The target is the phosphocarrier protein HPr from a Planctomycetota bacterium.

Target sequence: MELRRTVHVVNEQGLHARPCHAVVAMALEYLAELSVCHGEYQVNGKSILSLMTLNAPQGTELLLVASGADAAQLLDVLEDLFRAGFAIGES

Starting binder sequence: SEEELKRELLALMEESLRLHRKIKKLVEENDPKNIPEIERLQSEQDDVINEIFDKAGPLKALVDEFFEETEPEHVEVIRNFWALKKAAQ

Predicted structure:
């Protein structure tokens, strides 16, 4: 079962290494597979190196695509993470 | 101790760079036979990078500086790898 969720990069510095790690650290707690898409460009959401290639600046719209038993829960927590600009646990 | 943590982080950073250099060399050969080994090394580097961030603790700034300096080349090598994979399809 594949689920989709649109998110936006709201933090000023964009999707650089530290936000990429935040995504992966969260995603690794779930069984679901995760892909992150920018247009037709799709990367493995559980790979920091792959996510960094998006190099998505502030304002970029990304599509999260997850499949697996806990995909809905994964997308919910990632949506919150993106909405917070990756500041969860730092503010 | 913070001094011990710094030594551990610097060792992990050196290991990450060692893996990066191996990947870069294989990508530069532009040989599709290298793809399985490049992917294995990338998975290993992902694990090391995760550990660097997980261990950062009070040394977050040191970790941020390391990636700020190295991220552009890491991205370039991985994008070149994607081009190699695409050409091999």
């Amino acid at each position: 079962m594949e689920l989709r969720r649109t998110v936006h990069v709201v933090n000023e510095q964009g999707l650089h290494a530290r936000p990429c790690h935040a995504v992966v650290a969260m995603a690794l707690e779930y069984l679901a597979e995760l892909s992150v898409c920018h247009g037709e460009y799709q990367v493995n959401g559980k790979s920091i190196l792959s996510l960094m290639t998006l190099n998505a600046p502030q304002g970029t719209e990304l599509l999260l695509v997850a499949s697996g038993a806990d995909a809905a829960q994964l997308l919910d927590v990632l949506e919150d993470l993106f909405r917070a600009g990756f500041a969860i646990g730092e503010s | 101790s913070e001094e011990e943590l710094k030594r551990e982080l610097l060792a992990l950073m050196e290991e990450s760079l060692r893996l990066h250099r191996k990947i870069k060399k294989l990508v530069e050969e532009n040989d599709p036979k290298n793809i399985p080994e490049i992917e294995r090394l990338q998975s290993e580097q992902d694990d090391v990078i995760n550990e660097i961030f997980d261990k950062a603790g009070p040394l977050k700034a040191l970790v941020d500086e390391f990636f700020e300096e190295t991220e552009p080349e890491h991205v370039e090598v991985i994008r070149n790898f994607w081009a190699l994979k695409k050409a091999a399809q």

All structures and effects on binding described here are computed, and none has been checked by experiment.

## Mutant 1

What does Val75Pro, in the binder's third helix, do to the starting design?

Prediction: It is expected to hurt badly. Val75 rests against the target's Met52, but the mutant cannot be placed reliably on the target. Proline lacks a backbone amide hydrogen, so it probably disrupts the helix.

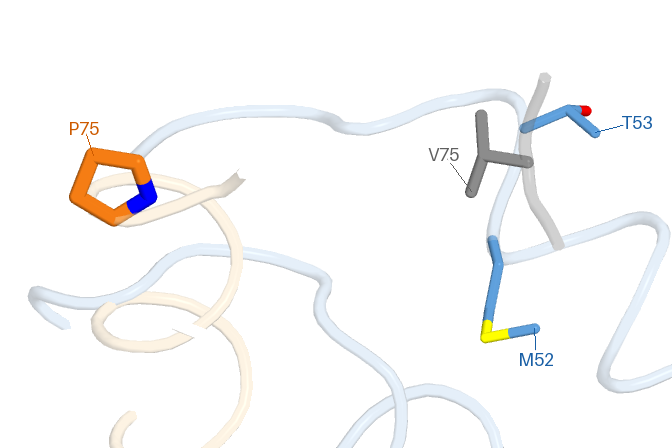
Val75Pro is overlaid on the earlier pose near Met52 and Thr53, with the old side chain gray, the new one orange and target residues blue. In every panel, a dashed line is a polar contact in that particular model; some don't hold up in repeat predictions, and the text doesn't count them.

## Mutant 2

How does the binder fare with Asp64Glu and Phe67Asp, both in helix 3?

Prediction: It is a far poorer predicted binder. Asp64 forms a salt bridge with the target's Arg18, and Phe67 covers the target's Ala17. No dependable binding mode remains. Glutamate preserves the charge, so placing aspartate against a methyl group is the likelier problem, though neither substitution is tested alone.

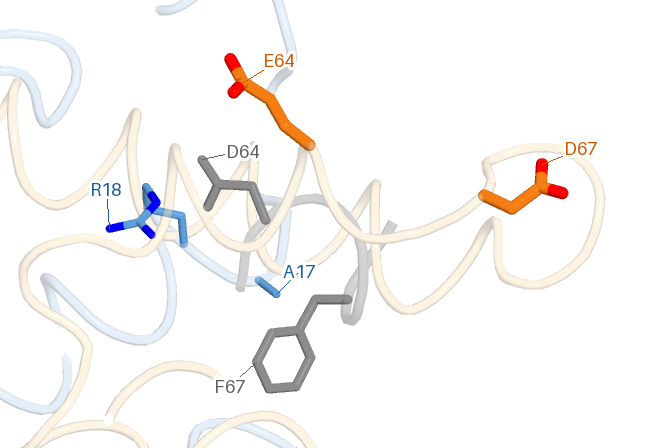
Asp64Glu and Phe67Asp are overlaid on the earlier pose beside target Ala17 and Arg18.

## Mutant 3

What follows from Asp46Thr in helix 2 together with Asp64Met?

Prediction: The pair is expected to hurt severely. Asp46 hydrogen-bonds to the target's Ser47 and to the backbone of its Ile48 and Leu49, where a helix begins and exposed amides suit a carboxylate. Methionine cannot reproduce Asp64's salt bridge. With both charges gone, the binder's placement becomes uncertain, and either loss could be responsible.

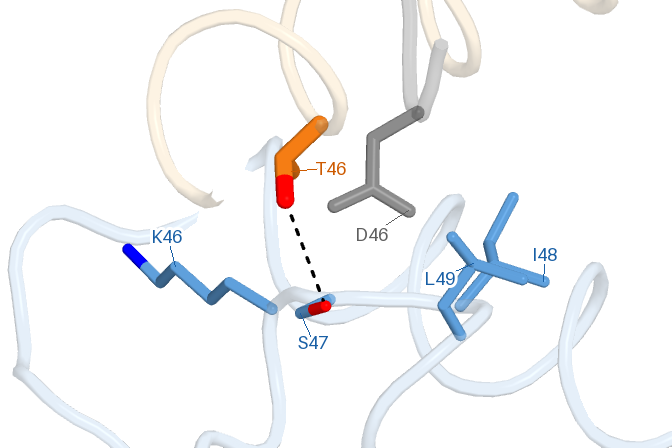
Asp46Thr is shown with target Lys46, Ser47, Ile48 and Leu49.

## Mutant 4

What is the effect of Asn50Ile in the binder's second helix?

Prediction: This substitution is expected to help. Asn50 only grazes the target's His21, Val24, Leu28 and Ile48, whereas isoleucine settles against Ile48. A nonpolar side chain seems to suit this largely hydrophobic patch. The mutant becomes the current lead.

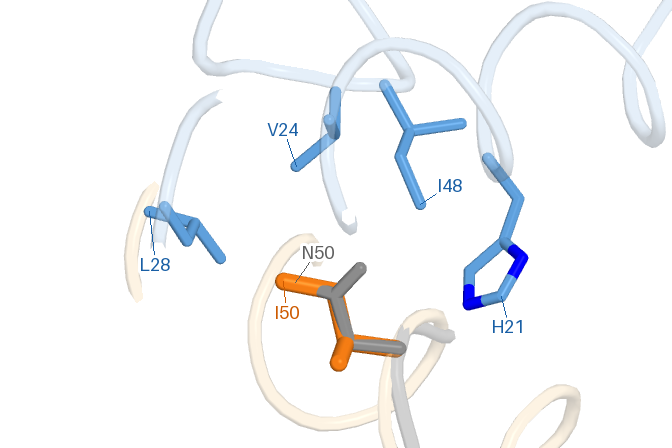
Asn50Ile is shown with target His21, Val24, Leu28 and Ile48.

## Mutant 5

How does the current lead respond to Phe53Thr, one helical turn further along?

Prediction: The result is a much poorer predicted binder. Phe53 spreads its ring across the target's Ala17, Arg18 and His21. Threonine is probably too small to cover that surface, and no trustworthy pose emerges.

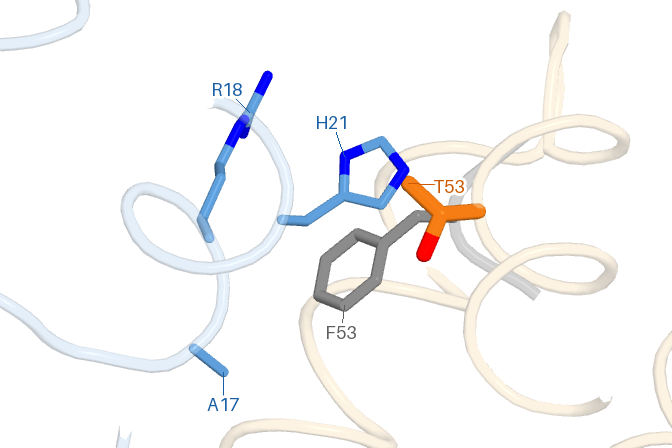
Phe53Thr is shown with target Ala17, Arg18 and His21.

## Mutant 6

What happens when Phe53Trp is combined with Glu71His in helix 3?

Prediction: Together they are expected to hurt considerably. Trp53 keeps the target's Arg18 and His21 but loses Ala17. Glu71 touches the target's His16, Ala17 and Met52 and hydrogen-bonds to the Ala17 backbone, while histidine retains only Met52. The binder's Ile50 and Lys60 also lose contacts, suggesting a wider shift in fit.

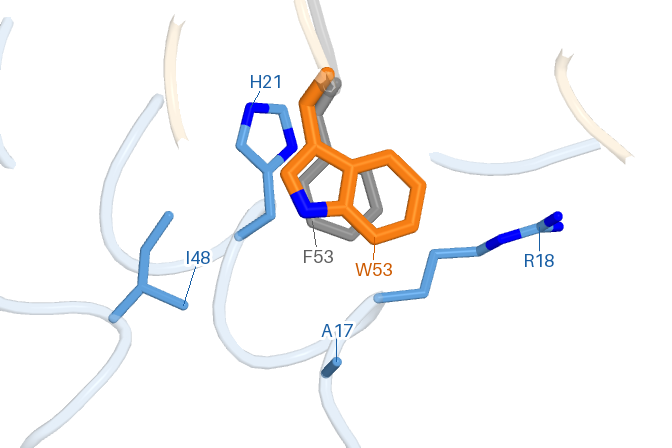
Phe53Trp is shown with target Ala17, Arg18, His21 and Ile48.

## Mutant 7

Where does Phe53Thr paired with Glu71Lys stand against the current lead?

Prediction: It is a poorer predicted binder. Thr53 reaches only the target's His21, with a hydrogen bond. Lys71 gives up the target's His16 and Ala17, keeps Met52 and bonds to Asn55. The binder's Phe67 and Arg79 gain contacts, but Asp46 loses its backbone bonds. The setback is smaller than with Phe53Thr alone, so lysine may partly compensate.

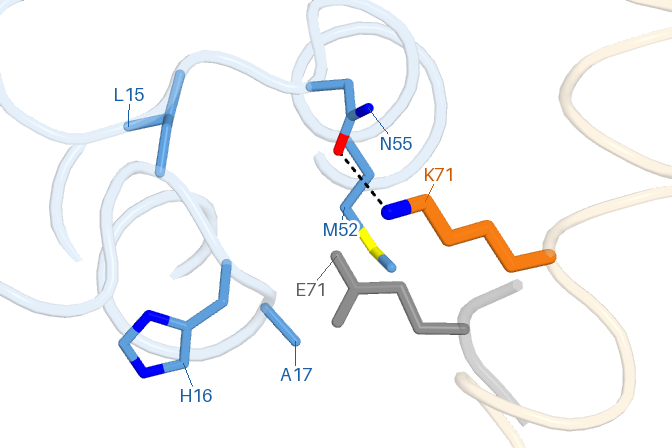
Glu71Lys is shown with target Leu15, His16, Ala17, Met52 and Asn55.

## Mutant 8

What do Asp46Ser and Arg79Leu, on helices 2 and 3, do together?

Prediction: They are expected to hurt greatly. Serine is shorter than Asp46 and uncharged, while leucine cannot make Arg79's hydrogen bond to the backbone of the target's Thr53. The mutant finds no convincing position, plausibly because two polar attachments weaken at once.

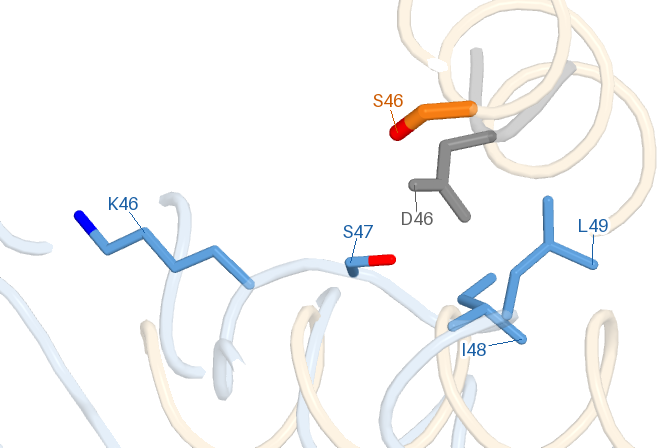
Asp46Ser is overlaid on the earlier pose beside target Lys46, Ser47, Ile48 and Leu49.

## Mutant 9

How do Ile50Tyr and, in helix 3, His74Met change the binder?

Prediction: They yield a better predicted binder. Where Ile50 meets only the target's Ile48, tyrosine also reaches His21, Val24, Ala25 and Leu28. Position 74 switches from the target's Leu49 to its Met52. The ring's broad coverage is an appealing explanation, but methionine may contribute too. Both substitutions enter the current lead.

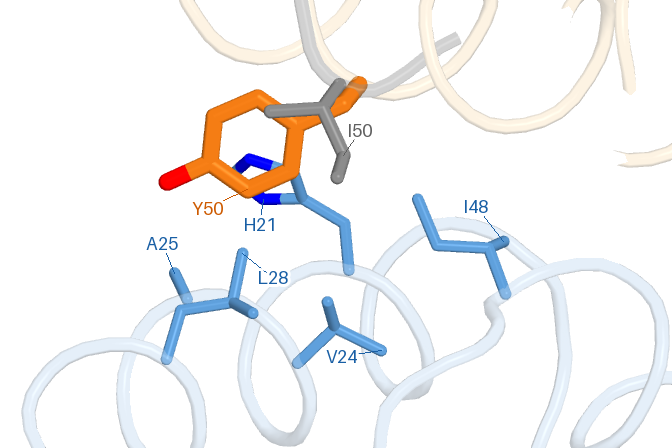
Ile50Tyr is shown with target His21, Val24, Ala25, Leu28 and Ile48.

## Mutant 10

What comes of Ile49Met and Asp54Leu, both in the binder's second helix?

Prediction: The combination is expected to hurt. Met49 keeps isoleucine's contacts with the target's Ile48 and Leu49 and adds Met52. Position 54 only brushes the target's His21, before and after. These contacts do not account for the decline.

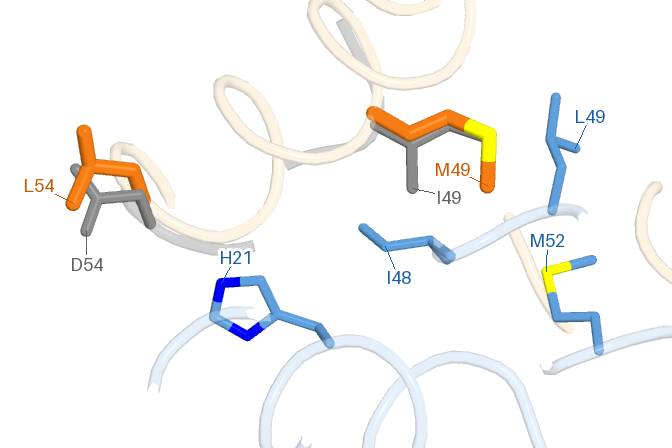
Ile49Met and Asp54Leu are shown with target His21, Ile48, Leu49 and Met52.

## Mutant 11

How does the current lead fare with Val75Ile and Trp82Phe in helix 3?

Prediction: This pair is expected to help. Ile75, one carbon larger than valine, extends from the target's Met52 to Thr53 and Asn55. Phe82 keeps the target's Thr53 and trades Val43 for Tyr41 and Ser50. Either or both may improve the fit, and the mutant becomes the current lead.

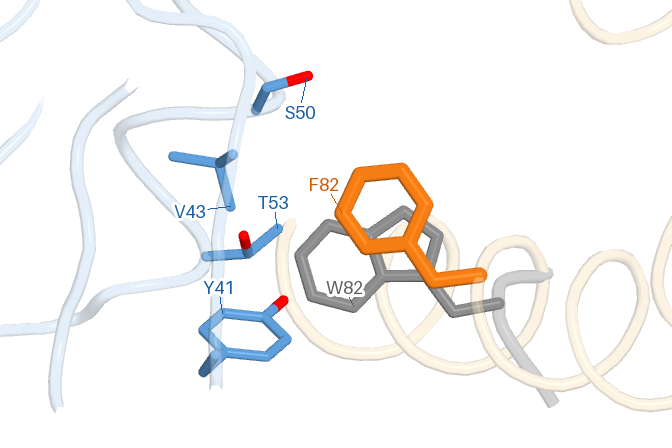
Trp82Phe is shown with target Tyr41, Val43, Ser50 and Thr53.

## Mutant 12

What happens with Tyr50Asn and Phe82Trp, which restore two starting residues?

Prediction: This is a far poorer predicted binder. Asn50 retains only the target's Ile48, leaving His21, Val24, Ala25 and Leu28. Trp82 exchanges the target's Tyr41 and Ser50 for Val43. The binder's Asp54 gains a hydrogen bond to the target's His21, which apparently cannot offset the lost coverage.

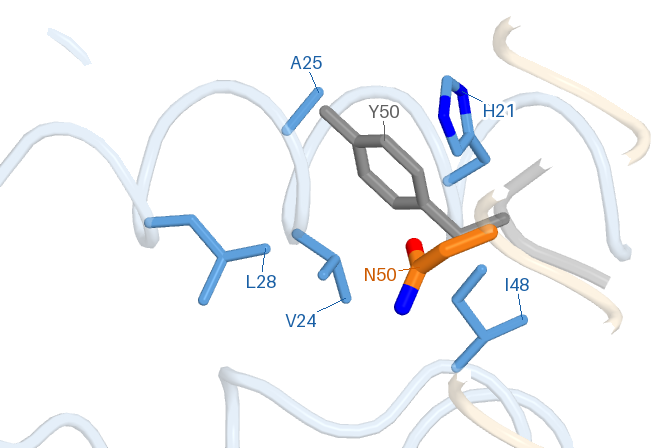
Tyr50Asn is shown with target His21, Val24, Ala25, Leu28 and Ile48.

## Mutant 13

What if Phe82Trp is accompanied by Asp64Arg instead?

Prediction: A large drop in binding is expected. Arg64 loses the salt bridge to the target's Arg18 and makes no lasting contact, and the binder's Lys60 also slips off Arg18. Trp82 touches the target's Tyr41, Val43 and Thr53 but loses Ser50. Repulsion between positive charges is a plausible cause, although tryptophan may share the cost.

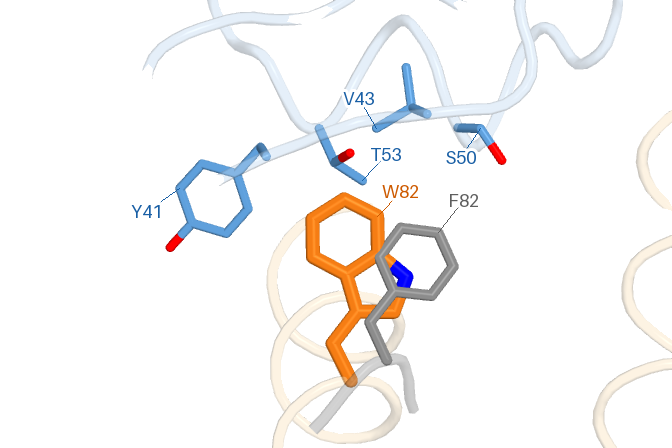
Phe82Trp is shown with target Tyr41, Val43, Ser50 and Thr53.

## Mutant 14

What is the effect of Gln45Leu with Ile49Met in helix 2?

Prediction: Little change is expected, and the current lead stays. Leu45 lies against the target's Leu49, as glutamine does, and Met49 again adds Met52. The binder's Gln42 gains a hydrogen bond to the target's Ser50. Methionine's apparent tolerance here hints that Asp54Leu caused the decline in mutant 10, though the backgrounds differ.

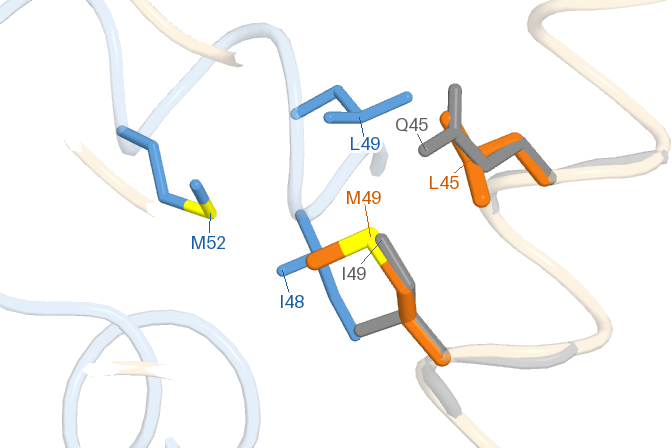
Ile49Met and Gln45Leu are shown with target Ile48, Leu49 and Met52.

## Mutant 15

How does the binder respond to Gln45Ala and Phe82Asn?

Prediction: It is about an equal predicted binder, and neither substitution is kept. Ala45 hardly reaches the target's Leu49, and Asn82 replaces the ring's contacts with a hydrogen bond to the target's Tyr41. Meanwhile the binder's Gln42 bonds to the target's Ser47 and Ser50 and touches its Leu49, perhaps making up the difference.

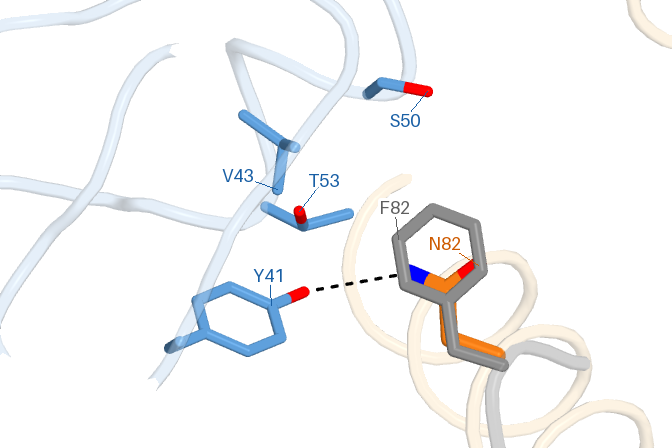
Phe82Asn is shown with target Tyr41, Val43, Ser50 and Thr53.

## Mutant 16

What does Phe53Lys do to the current lead?

Prediction: It is expected to hurt substantially. The ring covering the target's Ala17, Arg18 and His21 gives way to a flexible, positive side chain, and the binding mode becomes unclear. Lost packing and repulsion from Arg18 could both contribute.

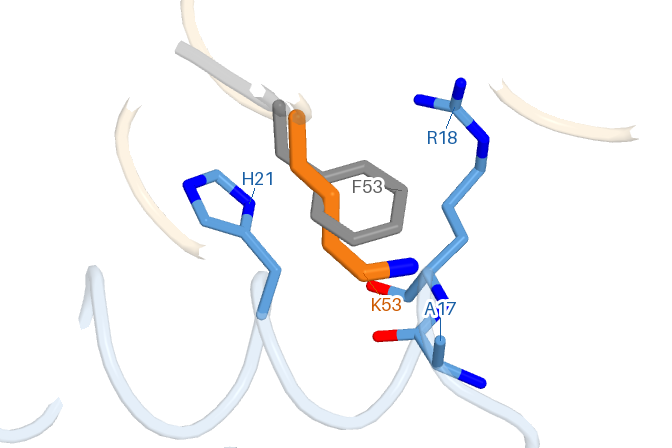
Phe53Lys is overlaid on the earlier pose beside target Ala17, Arg18 and His21.

## Mutant 17

How do Asp46Gln and Phe53Met compare with the residues they replace?

Prediction: They make a much poorer predicted binder. Gln46 still bonds to the target's Ser47 and Ile48 backbone but loses Leu49 entirely. Met53 touches the same target residues as phenylalanine. Charge and ring shape may matter more than the similar contacts suggest, though their effects cannot be separated.

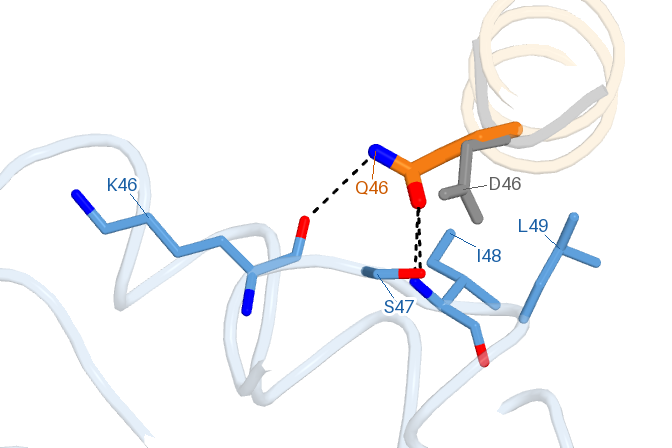
Asp46Gln is shown with target Lys46, Ser47, Ile48 and Leu49.

## Mutant 18

What results from Asp46Pro together with Tyr50Ile?

Prediction: These substitutions are expected to hurt heavily. Pro46 touches the target's Leu49 but makes none of aspartate's hydrogen bonds, and may distort helix 2. Ile50 keeps only the target's His21. Although the binder's Asp54 gains a bond to that histidine, its Phe82 loses contact, suggesting disturbance across the interface.

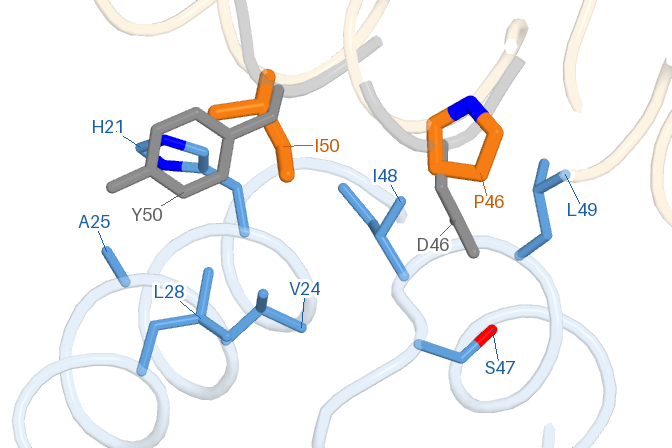
Tyr50Ile and Asp46Pro are shown with target His21, Val24, Ala25, Leu28, Ser47, Ile48 and Leu49.

## What the predictions favor

The best design is mutant 11, which differs from the start by Asn50Tyr, His74Met, Val75Ile and Trp82Phe. It is a far better predicted binder, with a confidently modeled interface.

Final binder sequence: SEEELKRELLALMEESLRLHRKIKKLVEENDPKNIPEIERLQSEQDDVIYEIFDKAGPLKALVDEFFEETEPEMIEVIRNFFALKKAAQ

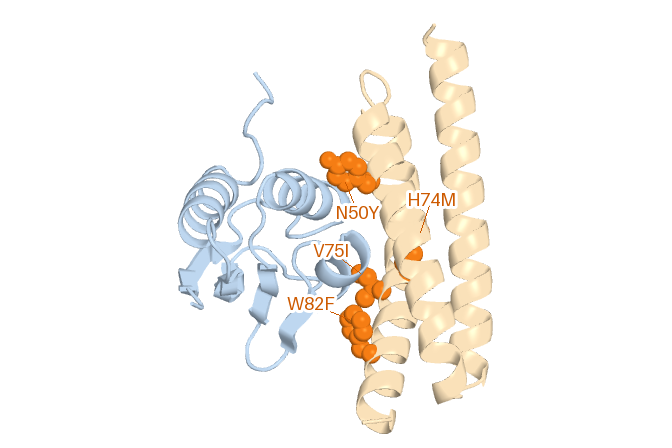
The final complex shows the target in pale blue and the binder in pale orange, with side chains that differ from the start as orange spheres.

On binder helix 2, the predictions favor phenylalanine at 53, across the target's Ala17, Arg18 and His21, and a large side chain such as tyrosine at 50, over the hydrophobic patch around Val24, Leu28 and Ile48. They also favor aspartate at 46, bonded to the target's Ser47 and the adjoining backbone. Every mutant replacing Asp46 is a far poorer predicted binder, although each carries a second substitution.

On binder helix 3, they favor keeping Asp64 opposite the target's Arg18, Phe67 and Glu71 at its Ala17, and Arg79 at its Thr53, with nonpolar Met74 and Ile75 around its Met52. This evidence comes largely from paired substitutions. Binder positions 45, 49 and 82 appear more forgiving.

The predictions disfavor proline in the interface helices, a small or positive residue at 53, and loss of the negative charges at 46 and 64. Extra contacts alone do not guarantee better predicted binding.